The target is a haloacid dehalogenase from Lactobacillaceae.

Target sequence: MRSIVWDFDGTLANSYPGIVVATQKSLKENFDINISKDTIYKEALKTSVRKLAGDLVNGDEDKIKLFYKSYKLYEKAYHDQIKLMPHAKIALEYCKVQGYQQFIVTHRDTSIFQIAKNLEISDYFTEIVSAEDGHVRKPDPEMLNYLISKYSIDTTDLWVIGDRKIDIDFGNTVNAKTILINNSDIDFKVNYQIANLKELNNLI

Starting minibinder sequence: RRRFRREPGLGPLTEAEMEEFERDFYEALAEGDHDEALEILEDALDNPPGDENLDRVVEAVDAYLAALRQ

Predicted structure:
Amino acid sequence: MRSIVWDFDGTLANSYPGIVVATQKSLKENFDINISKDTIYKEALKTSVRKLAGDLVNGDEDKIKLFYKSYKLYEKAYHDQIKLMPHAKIALEYCKVQGYQQFIVTHRDTSIFQIAKNLEISDYFTEIVSAEDGHVRKPDPEMLNYLISKYSIDTTDLWVIGDRKIDIDFGNTVNAKTILINNSDIDFKVNYQIANLKELNNLI
Amino acid sequence: RRRFRREPGLGPLTEAEMEEFERDFYEALAEGDHDEALEILEDALDNPPGDENLDRVVEAVDAYLAALRQ
Repeated sequence: MRSIVWDFDGTLANSYPGIVVATQKSLKENFDINISKDTIYKEALKTSVRKLAGDLVNGDEDKIKLFYKSYKLYEKAYHDQIKLMPHAKIALEYCKVQGYQQFIVTHRDTSIFQIAKNLEISDYFTEIVSAEDGHVRKPDPEMLNYLISKYSIDTTDLWVIGDRKIDIDFGNTVNAKTILINNSDIDFKVNYQIANLKELNNLI
Repeated sequence: RRRFRREPGLGPLTEAEMEEFERDFYEALAEGDHDEALEILEDALDNPPGDENLDRVVEAVDAYLAALRQ
């Protein structure tokens, strides 16, 4: 069966505005660190806000925990501002009509379930894999291998799509076909780069 | 009177509910009851604030975190 694994934030959901504001406020409030929203956005696309915050506090685990405590409160305040990325619902419907079994694998916590419900896209997915205790984070293939085993996924018919290098590396761990969306920084192996989810009609 | 409570997913808080939230939240903060303040804040956060209420909810998050950093 044909399968596609989606990242959520920045791929299906236009969630970066709230993520960027929450990151900026959390760094300022906890550590008196001033950093522009544009810089946060660029670093988030290059790596992650997790890595950015960790680097700024020199890997101090207690400071990272403090960052996340405030970050989660701020970011949650923005959940109802999250809209679908352009053409996201059309792309999900296209994949459904083409016979794709669809999944989400995300570092986002369990808030993914309510957000996906609010966006009216939950029913497209056979399973949504959120950040939970015991899962190794992307690009480690653990979450992908879990889906491959559970649903008997043929990796020769598997697509992985995301907006960051870690999503593409994740797909590459199992030799899936990879698509980078909305990111021009391609100093890494990827099968396709697209600017708009409508372009999937020409690729898959 | 009972403190502000709202079940998740019932839609945006009304102005009356926002006023009740703010009153009870800031009273809990003023009393130093940070656990109660967080419970009230999380009940509000479990409901969409809408554009008109976003700033007020963010200010409440600011105030809660500031109280923890004394």

All structures and binding outcomes described here are computed, not measured.

## Round 1

According to the prediction, the L38Q+L45F+L54A variant binds far worse than its parent, the starting design, which is kept. In the parent, binder L45 rests on target K76 and A77, L54 on target A77, Y78 and Q81, and L38 grazes target L73. The variant cannot be placed reliably, perhaps because its nonpolar face has been reshaped.

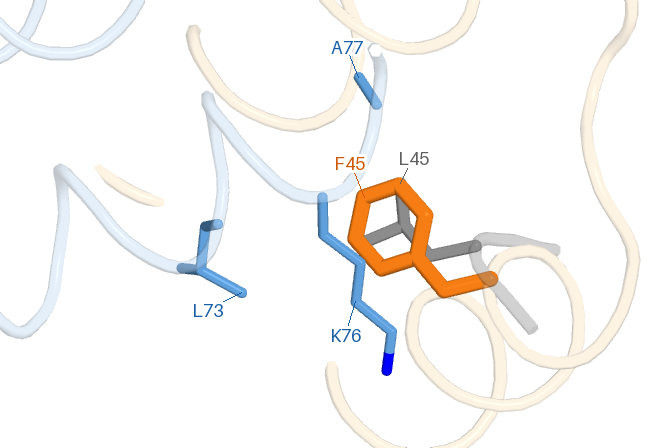
L45F beside target L73, K76 and A77, with the old side chain gray, the new one orange and target residues blue. Throughout, dashed lines are the polar contacts of just the one model drawn; the text follows the consensus of the predictions, so the two can differ.

## Round 2

With L54Y+V61L present, the binder's hold is expected to loosen greatly, so the parent stays. Binder V61 normally lies against target L73 and Y74. Both substitutions enlarge side chains that already meet the target, so crowding is plausible, but no dependable model shows it.

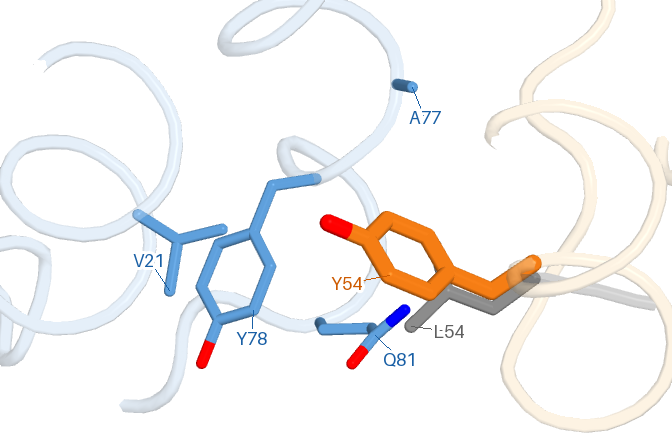
L54Y with target V21, A77, Y78 and Q81.

## Round 3

Introduce E7R+G50E and the result is a large improvement in predicted binding, making this the new parent. Binder position 7 has no lasting target contact before or after. E50 trades glycine's backbone hydrogen bond to target D80 for a like charge near it, and binder D62 loses its salt bridge to target K25. These contacts do not explain the gain.

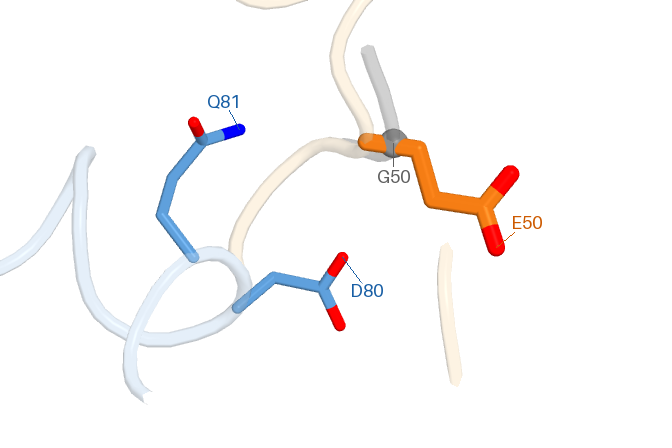
G50E with target D80 and Q81.

## Round 4

A16E+P48Q versus the parent: much weaker in the prediction, and not retained. Binder position 16 makes no steady contact either way. Whereas P48 leans on target H79, Q48 meets target D80 and hydrogen-bonds to target N118. Binder L45 loses target L73 and P49 loses target A77, suggesting that proline's rigidity organizes the neighboring packing.

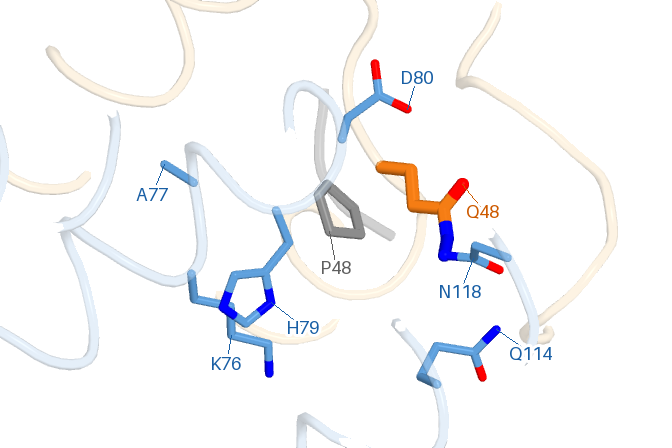
P48Q with target H79, D80 and N118.

## Round 5

D51P+L68I probably impairs binding severely, by the calculation, and the parent stands. Binder D51 hydrogen-bonds to target Q81, whereas proline only brushes target D80 and Q81. I68 sits more firmly on target K69 than leucine does, and the bridge to target K25 returns. The lost hydrogen bond or a constrained loop may outweigh these gains.

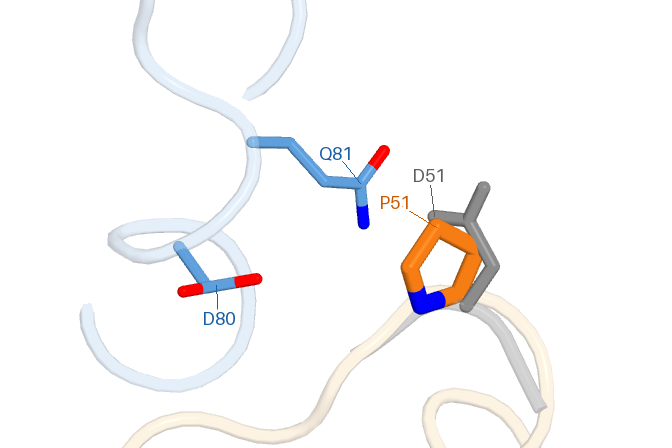
D51P with target D80 and Q81.

## Round 6

Predicted affinity for D46L+V61M: badly compromised, leaving the parent in place. Leucine cannot form the salt bridge that binder D46 makes with target K76, and methionine is longer and more flexible than the valine facing target L73 and Y74. Either could matter, as no trustworthy complex emerges.

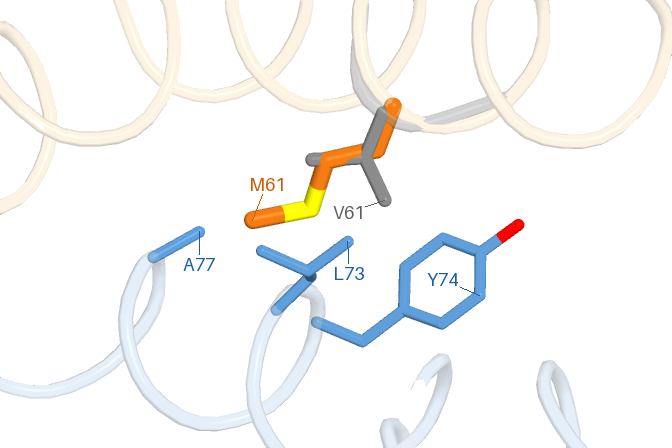
V61M, overlaid on the parent's pose, with target L73, Y74 and A77.

## Round 7

The prediction has E50G+L65F binding far worse than the parent, which is kept. Glycine removes the like charge near target D80, and binder D62 regains target K25. However, L65 lies on target S70 and Y74, while F65 lies on target K69, S70 and L73. Leaving the tyrosine ring may be the cost.

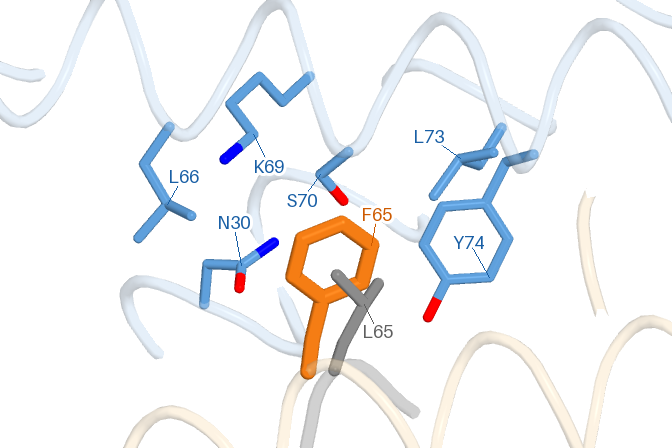
L65F with target K69, S70, L73 and Y74.

## Round 8

Once P49W+E50H+D62W is present, the modelled hold loosens, and the parent again stays. W49 keeps proline's contact with target A77, and H50 has no steady partner. Binder D62 packs against and hydrogen-bonds to target Y74, which tryptophan only skims. Contacts shift elsewhere too: binder R69 gains a hydrogen bond to target N30, but L45, P48 and L54 each lose some packing, apparently a poor exchange.

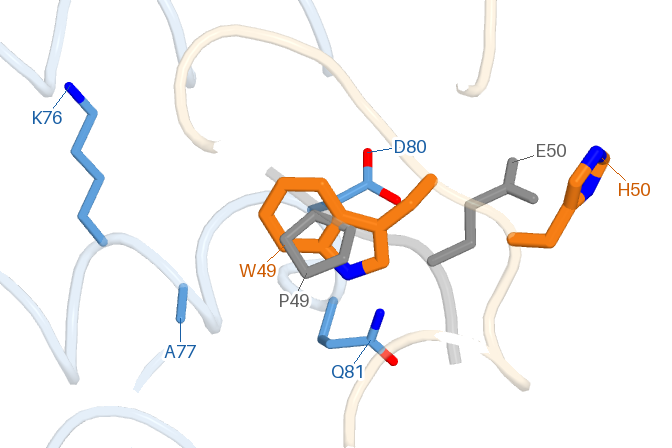
P49W+E50H with target K76, A77, D80 and Q81.

## Round 9

Introducing V58Y+R69N brings a steep decline in computed binding, and neither substitution is kept. Binder V58 nestles among target K25, Y74 and Y78, while R69 holds target E29 through a salt bridge and a hydrogen bond to its backbone. The variant finds no convincing placement. Tyrosine may be too bulky, and asparagine lacks arginine's reach and charge.

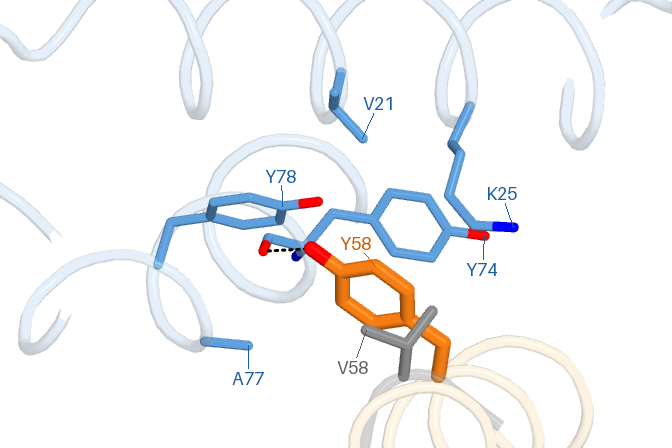
V58Y with target K25, Y74 and Y78.

## Round 10

P48K+V61W+R69K against the parent: predicted to be far weaker, and discarded. The binder gives up the proline on target H79, puts a large ring where valine meets target L73 and Y74, and keeps only a simpler cation for target E29. With the bound arrangement uncertain, these effects cannot be separated.

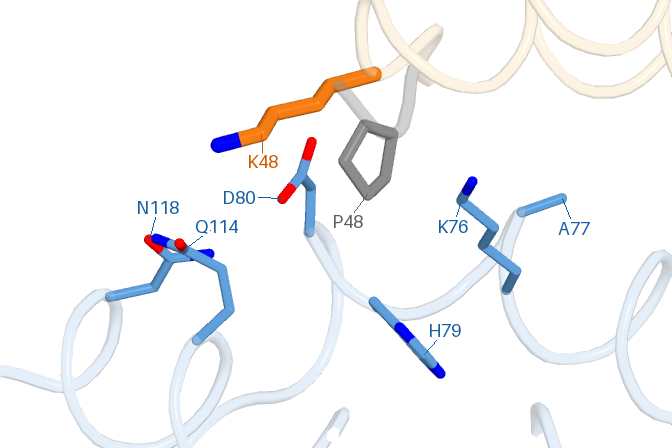
P48K with target K76, A77, H79 and D80.

## Round 11

L45Q+V57W+V61L is expected to impair binding greatly, so the parent continues. Binder L45 covers target L73, K76 and A77, a largely nonpolar patch that probably suits glutamine poorly. V57 only just reaches target A77, and enlarging it together with V61 could crowd the interface, although no reliable structure confirms this.

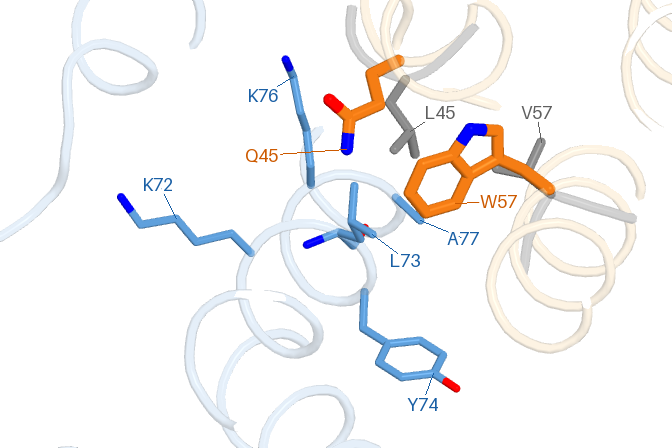
L45Q+V57W, overlaid on the parent's pose, with target L73, K76 and A77.

## Round 12

Predicted affinity for E50G+V61I+L68I: improved, and this variant becomes the parent. Binder I61 keeps valine's branched shape and its contacts with target L73 and Y74, adding one carbon. I68 settles onto target K69, and G50 removes the like charge near target D80. Binder D62 recovers its bridge to target K25 but loses packing on target Y74.

No substitution is isolated here. Still, E50G and L68I are tolerated in this setting, which points toward L65F and D51P as the liabilities in rounds 7 and 5.

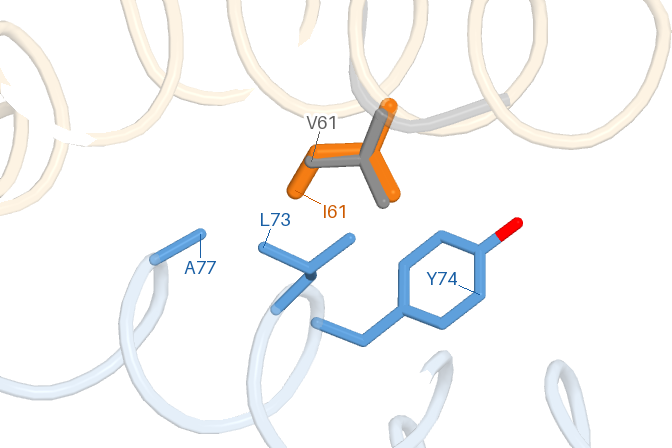
V61I with target L73, Y74 and A77.

## Round 13

According to the model, P49R+L54W binds far worse than the new parent, which is retained. Binder R49 gains a salt bridge to target D80 and hydrogen bonds with target A77 and D80. Yet the hydrogen bonds from binder P49 and D51 to target Q81 disappear, and W54 keeps target Y78 but loses A77. The new polar contacts seem not to repay the disturbed fit.

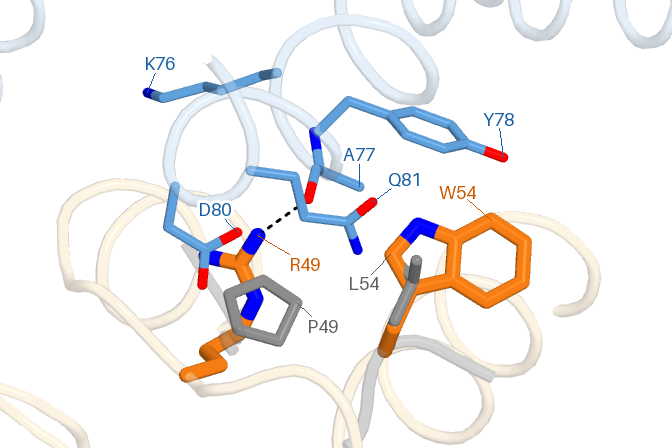
P49R+L54W with target A77, Y78, D80 and Q81.

## Round 14

With P49V+L54Y+Y64W in place, the predicted grip slackens sharply, and the parent stays. Binder Y54 retains target A77 and Y78, and W64 adds target K69 to its contact with target L73. The loop, however, loses its hydrogen bonds to target Q81, and binder D51 approaches the like-charged target D80. As in round 13, replacing P49 and L54 together appears to unseat the loop.

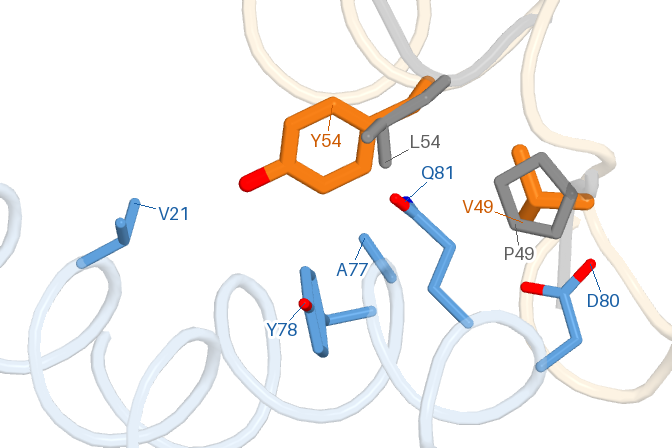
L54Y+P49V with target A77, Y78, D80 and Q81.

## Round 15

Introduce I61V+L65D+R69N and computed binding falls a long way, so none is carried forward. No credible complex is obtained. Aspartate would put a charge where binder L65 covers target S70 and Y74, and asparagine would forfeit the salt bridge to target E29. Both are plausible costs.

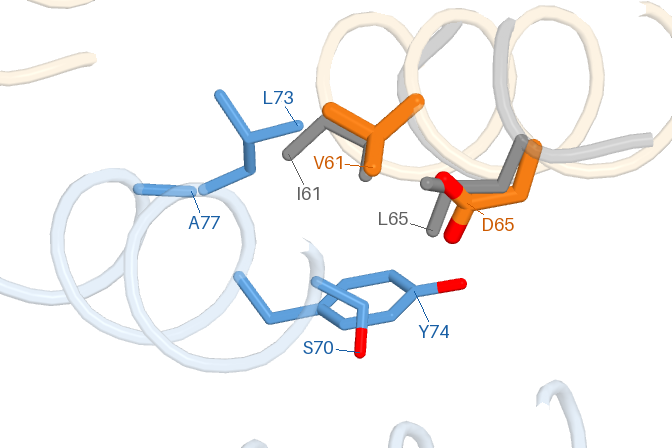
I61V+L65D, overlaid on the parent's pose, with target S70, L73, Y74 and A77.

## Round 16

G9S+I61V+I68R versus the parent: much weaker as modelled, and set aside. Binder S9 loses glycine's faint contact with target Q114, while V61 still meets target L73 and Y74. R68 replaces packing on target K69 with a nearby positive charge, suggesting repulsion. Binder P49 also lets go of target A77 and Q81.

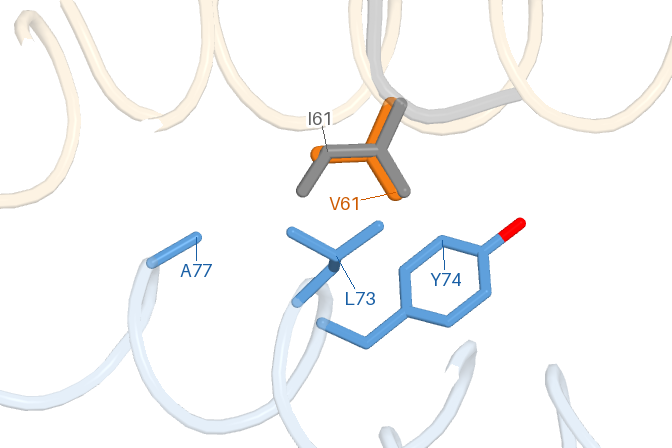
I61V with target L73, Y74 and A77.

## Round 17

L45Y+P48T is predicted to impair binding heavily, and the parent is kept. Binder Y45 preserves leucine's packing partners and adds a hydrogen bond to the backbone of target L73. Position 48 shifts from target H79 to D80, binder D46 loses its bridge to target K76, and P49 loses target A77 and Q81. Extra bulk or a looser loop may displace these neighbors.

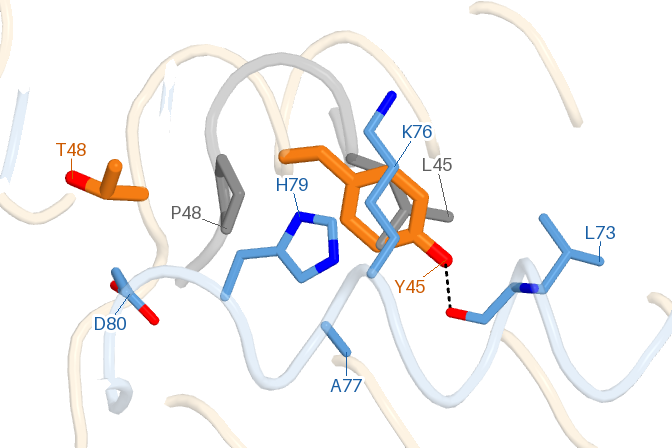
L45Y+P48T with target L73, K76, A77, H79 and D80.

## The resulting design

The best design is that of round 12, predicted to bind far better than the start and with a confidently modelled interface. It carries E7R+V61I+L68I, position 50 having returned to glycine. Any contribution from R7 remains unexplained by contacts.

Final sequence: RRRFRRRPGLGPLTEAEMEEFERDFYEALAEGDHDEALEILEDALDNPPGDENLDRVVEAIDAYLAAIRQ

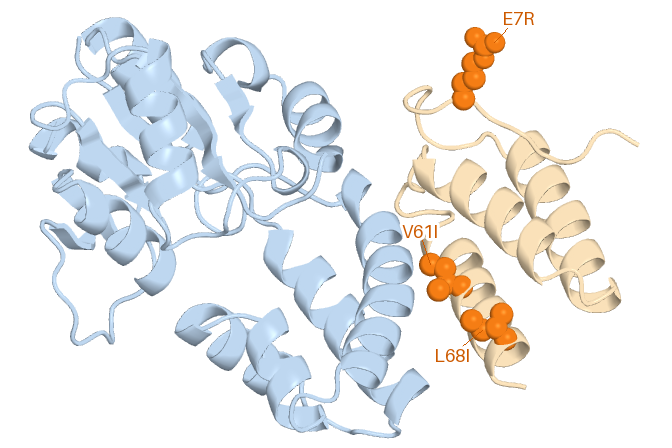
The final complex, with the target pale blue, the binder pale orange and side chains that differ from the start as orange spheres.

## What the target wants

The predictions favor moderately sized aliphatic side chains against target L73, Y74, A77 and Y78, supplied by binder L45, L54, V58, I61 and L65. Binder L38, L41 and Y64 add cover on target L73, and I68 rests on target K69. Polar pairs surround this face: binder D46 with target K76, D62 with target K25 and Y74, and R69 with target E29. In the loop, the predictions favor prolines at 48 and 49, with the P49 backbone and D51 hydrogen-bonding to target Q81.

Because substitutions always come in groups, individual preferences are inferences. The predictions argue against aromatic or polar replacements in the aliphatic face, a positive charge beside target K69, removal of the salt bridges to target K76 and E29, and new contacts bought at the expense of the loop's fit.